# Reviewing a minibinder against a bacterial four-helix bundle

The surface under review is formed mainly by the first and last helices of a bacterial four-helix bundle protein. It mixes aromatic and aliphatic side chains with several lysines, and an 89-residue minibinder covers it, chiefly with its second and third helices.

Target: MDYATDFNEKYRQRTKLFAVSVIRFYSAFCKHDDETRILGKQLLRSGTSVAANFRAVTRGRSNAEKFSKLCIVVEETDESLFWLELLEEALLIETKHIESIKREAEELLKIFSITRKKWRQQ

Starting binder: PSLEEIRANNRRIAERFRELAEEVGRRAGASPERAQDAAEFLAFLFGLDSDEPVILTDDDAEQIKLSLMVRFGLDDDTARAYADEFLAQ

Structure prediction before any mutation:
């Protein structure tokens, strides 16, 4: 049984789908005015970076390399959540359009934060 | 220990995590899918796909507790009790 490999594969896909949802969200909602577009571009960078860096975690050659990349994953996930919160709280995008992508960012942040905490001790 | 012994030990720990996740999931009324996801996360968290030896100690109770809280929505005391029982085996 290769449960850790199954996690890697599932979360490479889950973070890629998150990145795709960020891209679609930007395209649908973030291009209509300057403030929304500027914040949306920040979200686009950080949200796609989550997926790219988690892929790097799963391909790391050492625990130190994996941990370094994981710290980036946590930072970019947290940053993505922050941009989503600003877009919602500044009333630039309605809650109904942002709720599910924000909830996914929150869940990913919990998972990756626990992982960073464990791997810091290694 | 040999590489073969390390891998066998890590597989044994992964099976123990699967059993824990299934037991907790059953008591929590969680789907089999949620239990499998929790087992996979614990294996990933502890690096069980690597060639590094893994030895569980009482110090691991906090991380196991946090994993159960996040994956099953358990409160702190309930999750800690499961983690402690698991490590005492």

All structures and effects described here are computational predictions, and none has been confirmed by experiment. Each mutant is built on and compared with the reference, the best design up to that point. Substituted residues belong to the binder, and the residues they contact belong to the target.

## Helix 2 and its neighbours

F44Q replaces a phenylalanine that rests against the target's Phe7, Phe54, Thr115 and Trp119. The mutant is predicted to bind far worse, and the model cannot place it with confidence. A polar amide is probably a poor occupant for such an aromatic pocket.

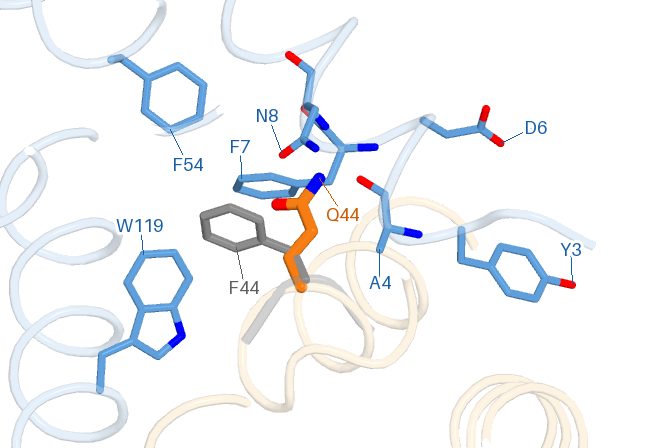
F44Q overlaid on the reference pose near Phe7, Phe54 and Trp119, with the old side chain gray, the new one orange and target residues blue. Here and below, any dashes link polar atoms that lie close in one sampled model; the description keeps to bonds found in a majority of the models.

A14K+E40W+F46L changes three positions. Ala14 grazes Tyr3, Glu40 lies against Tyr3, Asp6 and Phe7 while forming a salt bridge with Lys10, and Phe46 leans on Lys118. Predicted affinity is much lower. No reliable binding mode emerges, so the loss cannot be traced to any one substitution.

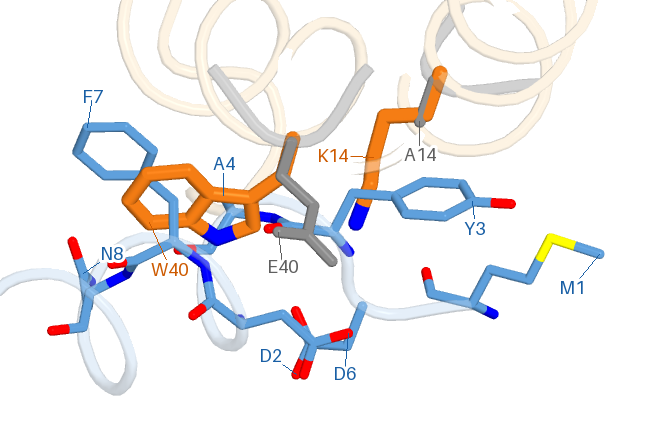
E40W and A14K overlaid on the reference pose beside the target's Tyr3, Asp6 and Phe7.

## Helix 3 along the target's last helix

L66I rearranges a leucine that contacts Ile114 and Lys117. It comes out far behind in the prediction. Isoleucine keeps Ile114 but loses Lys117, perhaps because branching near the backbone limits its reach.

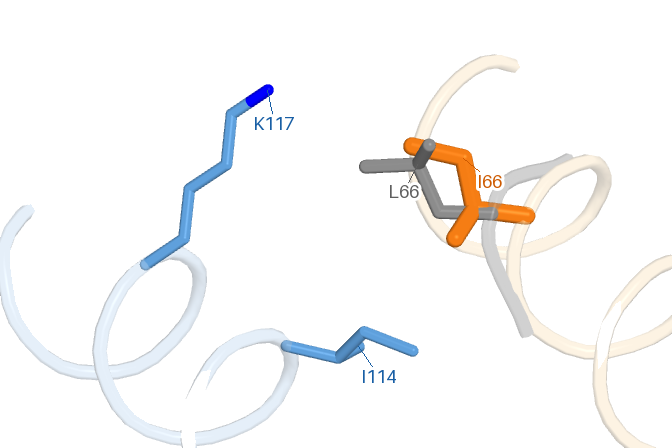
L66I with the target's Ile114 and Lys117.

D60Y puts a ring in place of an aspartate that only brushes Lys118. This mutant is predicted to bind much worse. The tyrosine settles against Lys118, while the binder's Phe44 gains contact with Ala4 and its Gln63 hydrogen-bonds to Gln121. These gains do not explain the result, but losing a negative charge near the lysine might.

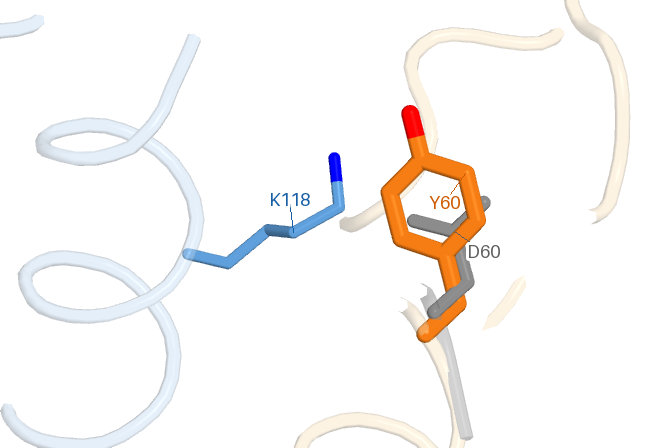
D60Y beside the target's Lys118.

D60Q exchanges the same aspartate, at the edge of Lys118, for a neutral amide. Predicted affinity is lower, and the glutamine finds no lasting partner. Both replacements remove the charge, which suggests that the aspartate contributes electrostatically despite little direct contact.

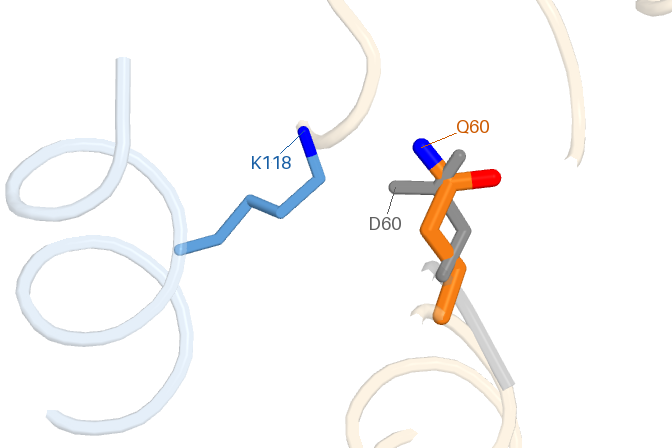
D60Q beside the target's Lys118.

L66E gives an acidic side chain to the position where leucine meets Ile114 and Lys117. The mutant comes out ahead in the prediction and becomes the reference. Glutamate still lies against Ile114 and adds a salt bridge to Lys117, and the binder's Phe44 picks up Ala4. Its methylene groups plausibly serve the hydrophobic neighbour while its carboxylate pairs with the lysine, which isoleucine cannot do.

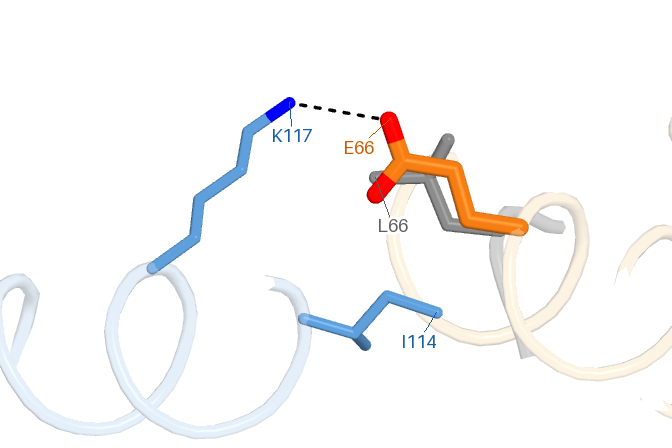
L66E with the target's Ile114 and Lys117.

## Around Ile111 and the target's N-terminus

Q36N+V70A+R71F alters Gln36, which skims Lys10, Val70, which contacts Lys110 and Ile114, and Arg71, which hydrogen-bonds to Tyr11 but sits near the positive Arg14. Predicted affinity is essentially unchanged, so the reference stays. Asn36 has no stable contact, Ala70 keeps only Lys110, and Phe71 lies against Ile111. Elsewhere, the binder's Arg34 pairs with Glu107 while approaching Arg14, and its Arg18 and Glu40 leave Tyr3. Gains and losses may cancel.

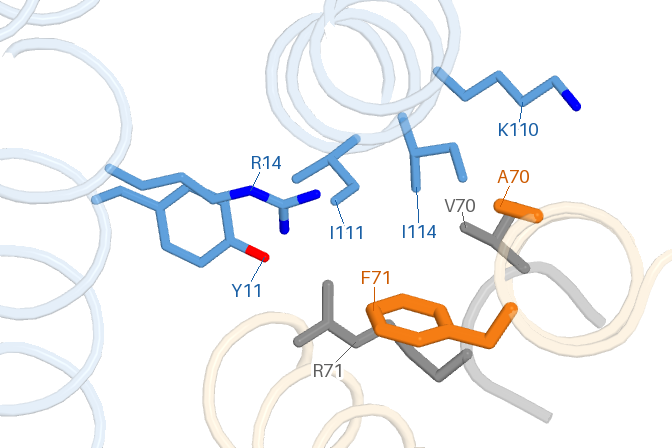
V70A and R71F among the target's Tyr11, Arg14, Lys110, Ile111 and Ile114.

F41L shrinks a ring that spans Phe7, Ile111 and Ile114. Predicted affinity is far lower. Leucine reaches only Phe7, and the binder's Glu66 also slips off Ile114. The full ring seems necessary to bridge the two target helices.

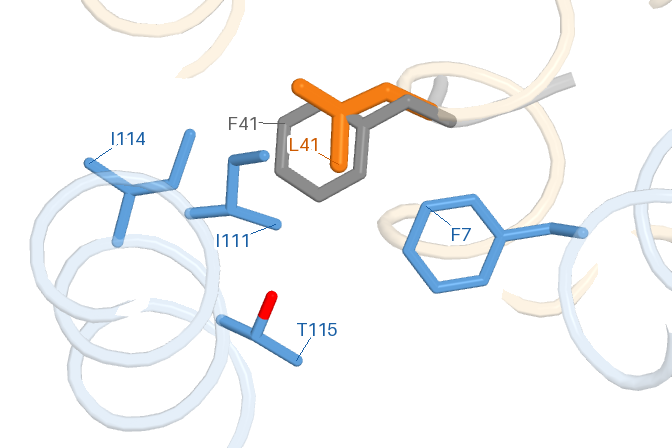
F41L with the target's Phe7, Ile111, Ile114 and Thr115.

A8E+D49G+R71F combines changes at Ala8, which has no regular target contact, Asp49, a loop residue against Ala4, and Arg71, still bonded to Tyr11 near Arg14. The mutant is predicted to bind better, and all three substitutions are carried forward. Glu8 makes no lasting contact, Gly49 lightly touches Met1, Asp2 and Tyr3, and Phe71 rests on Ile111. As in the earlier R71F mutant, the binder's Arg34 pairs with Glu107 near Arg14, and its Arg18 and Glu40 leave Tyr3. Trading a repelled charge for hydrophobic contact may help, but no substitution is isolated here.

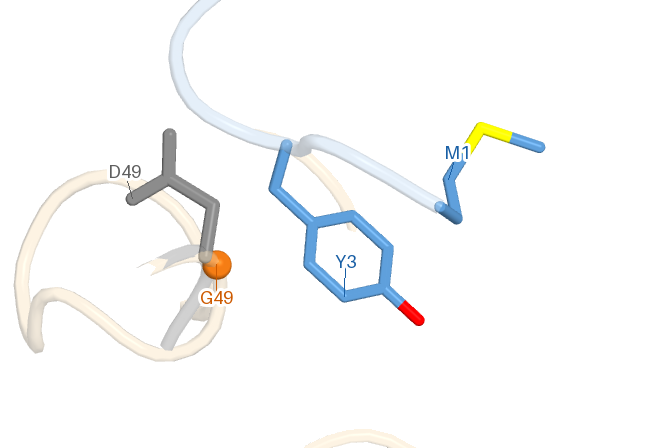
D49G near the target's Met1 and Tyr3, with the earlier binder overlaid on the mutant's pose.

A39F enlarges an alanine that has no consistent partner on the target. Predicted affinity is higher, and this mutant becomes the reference. The new ring lies against Tyr3, probably covering aromatic surface that a methyl group cannot reach.

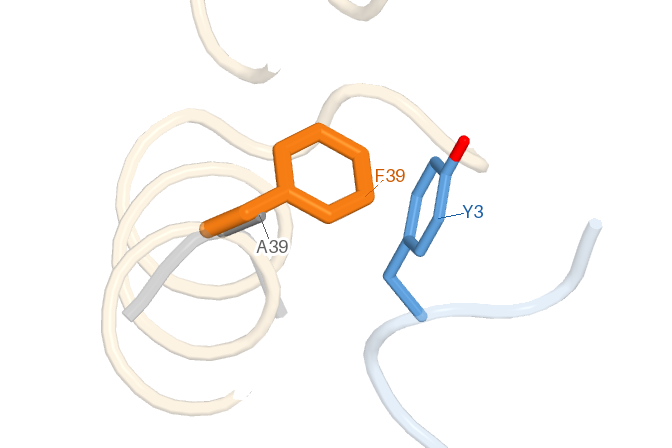
A39F beside the target's Tyr3.

## The central pocket and its charged rim

E40Q neutralizes a glutamate that forms a salt bridge with Lys10. The mutant comes out level in the prediction and is not kept. Glutamine only grazes Lys10. The bridge may be dispensable because the binder's Asp37 also pairs with that lysine.

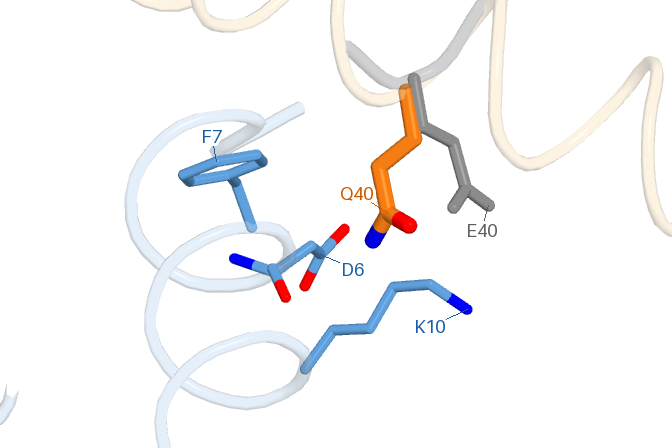
E40Q with the target's Asp6, Phe7 and Lys10.

F44L puts a branched aliphatic side chain where the ring now contacts Ala4, Phe7, Thr115 and Trp119. It is predicted to bind far worse. Leucine retains Ala4 and Phe7 but loses the other two, suggesting that hydrophobicity alone is insufficient and shape matters.

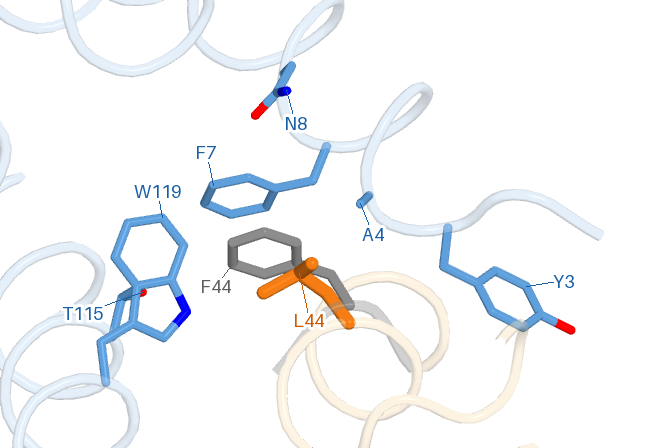
F44L among the target's Ala4, Phe7, Thr115 and Trp119.

F71L replaces the ring that rests on Ile111. The prediction puts this mutant well behind. Leucine holds no stable contact, and although the binder's Val70 regains Ile114, that does not compensate. Position 71 probably needs more reach than leucine offers.

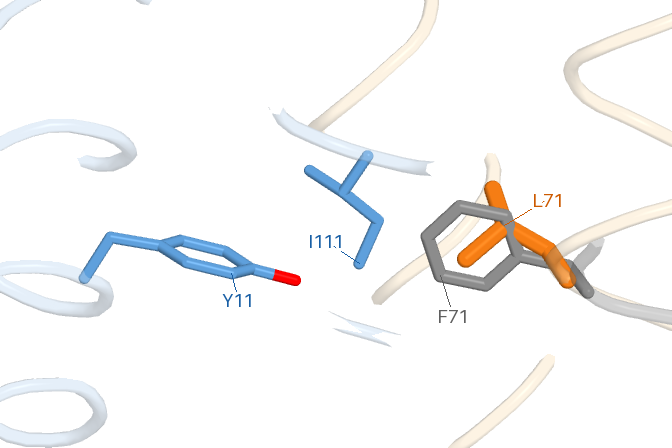
F71L with the target's Tyr11 and Ile111.

F46M swaps the ring lying along Lys118 for a flexible chain. Predicted affinity is about the same, and the reference is retained. Methionine makes only glancing contact with Lys118, but the binder's Asp60 now forms a salt bridge with it, which may offset the loss.

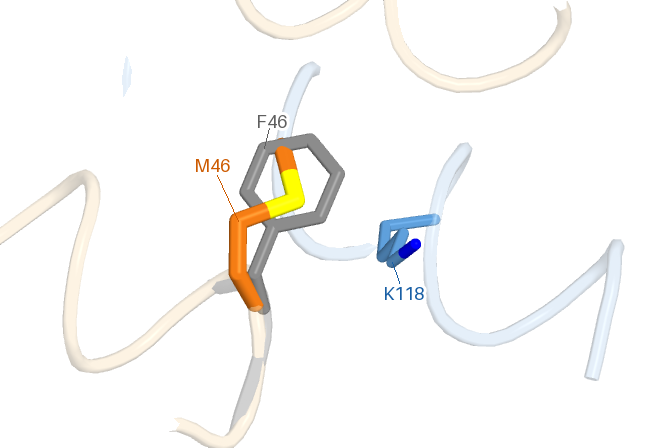
F46M beside the target's Lys118.

R34F removes the arginine that pairs with Glu107. The mutant is predicted to bind much worse. Phenylalanine finds no lasting partner, though the binder's Phe44 gains Tyr3. The likely cost is the salt bridge, which a nonpolar ring cannot replace.

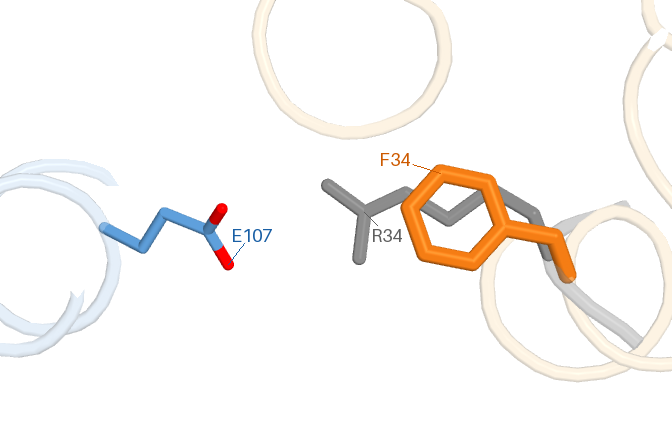
R34F beside the target's Glu107.

F44M tries an unbranched side chain in place of the ring that meets Ala4, Phe7, Thr115 and Trp119. The prediction is close to a tie, so phenylalanine stays. Methionine contacts Tyr3, Ala4 and Phe7, and the binder's Glu62 loses its bridge to Lys117. Like leucine, it gives up Thr115 and Trp119, so those losses alone cannot explain the leucine result. A long, flexible, nonpolar chain may adapt to the pocket better than leucine or polar glutamine.

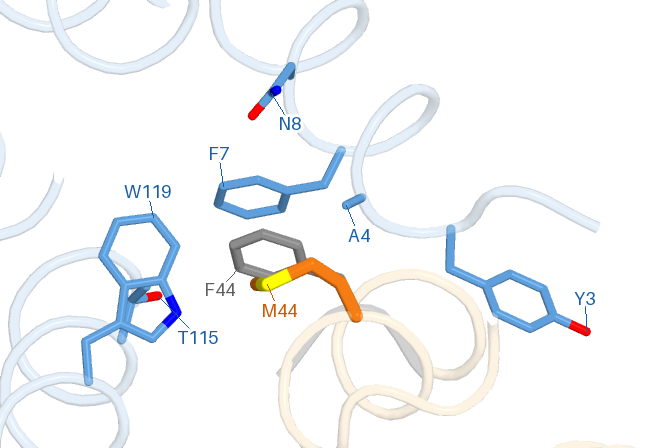
F44M among the target's Tyr3, Ala4, Phe7, Thr115 and Trp119.

D37E+E66A+F71L changes Asp37, paired with Lys10, Glu66, which touches Ile114 and pairs with Lys117, and Phe71, which rests on Ile111. Predicted affinity is much lower. Glu37 turns to bond with Tyr11 and Arg14, close to the negative Glu107. Ala66 keeps only Ile114, Leu71 just grazes Ile111, and the binder's Glu62 also loses Lys117. F71L is costly by itself, so the share of the other two is unclear.

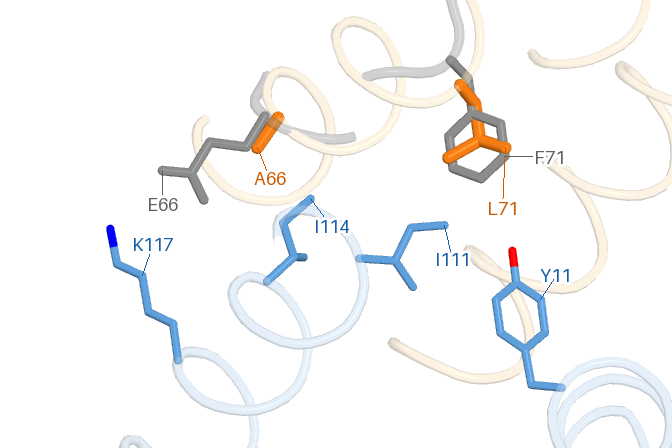
E66A and F71L with the target's Tyr11, Ile111, Ile114 and Lys117.

A43P+L45E+Q63F alters Ala43 against Tyr3, Leu45 against Ile114 and Lys118, and Gln63, which contacts Lys118 and hydrogen-bonds to Gln121. It comes out far behind in the prediction. Pro43 keeps Tyr3, Glu45 leaves Ile114 and hydrogen-bonds to Thr115, Lys118 and Trp119, and Phe63 lies on Ile114 and Lys118 without the Gln121 bond. The binder's Phe39 also loses Tyr3. Proline may distort helix 2, and a partly buried carboxylate may be costly, but these effects cannot be separated.

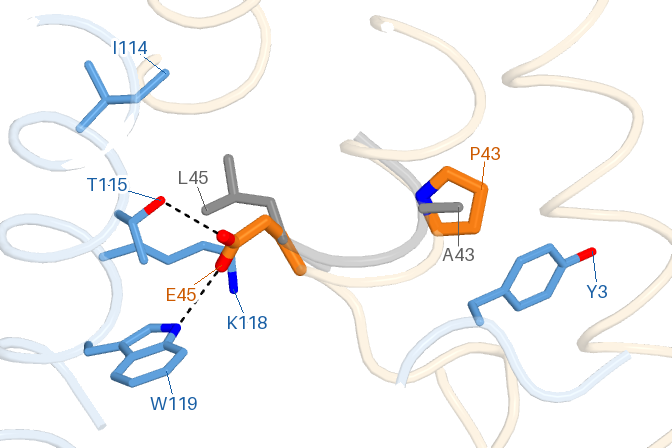
L45E and A43P with the target's Tyr3, Ile114, Thr115, Lys118 and Trp119.

## The interface as a whole

The best design carries A8E+A39F+D49G+L66E+R71F. It is predicted to bind far better than the starting binder, and its interface is modelled with confidence.

Final binder: PSLEEIRENNRRIAERFRELAEEVGRRAGASPERAQDAFEFLAFLFGLGSDEPVILTDDDAEQIKESLMVFFGLDDDTARAYADEFLAQ

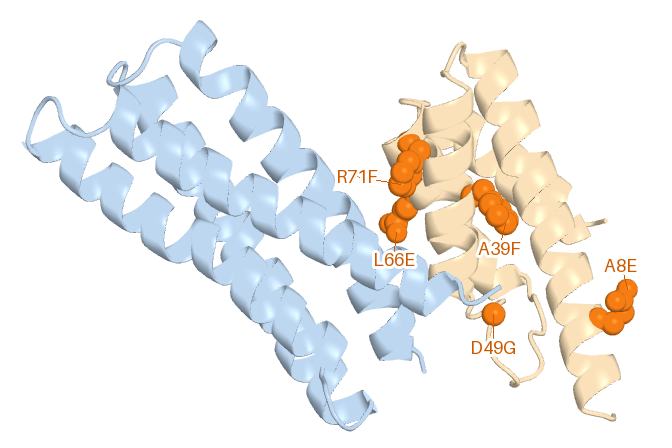
The final complex, with the target pale blue, the binder pale orange and side chains that differ from the start as orange spheres.

The predictions favor a binder that covers the target's hydrophobic strip with large nonpolar side chains. The binder's Phe41 spans Phe7, Ile111 and Ile114, its Phe44 fills the pocket by Phe7 and Trp119, its Phe71 covers Ile111, and its Phe39 covers Tyr3. Methionine is tolerated at binder positions 44 and 46.

Around that strip, they favor complementary charge on the binder: Glu66 for the target's Lys117, Arg34 for Glu107, and Asp60 near Lys118. The charge at binder position 40 appears optional.

The substitutions to avoid, on these predictions, are leucine at 41, 44 or 71, glutamine at 44, isoleucine at 66, and the uncharged replacements tried at 34 and 60. Proline within helix 2 and an acid at 45 are suspect, though each is seen only in combination.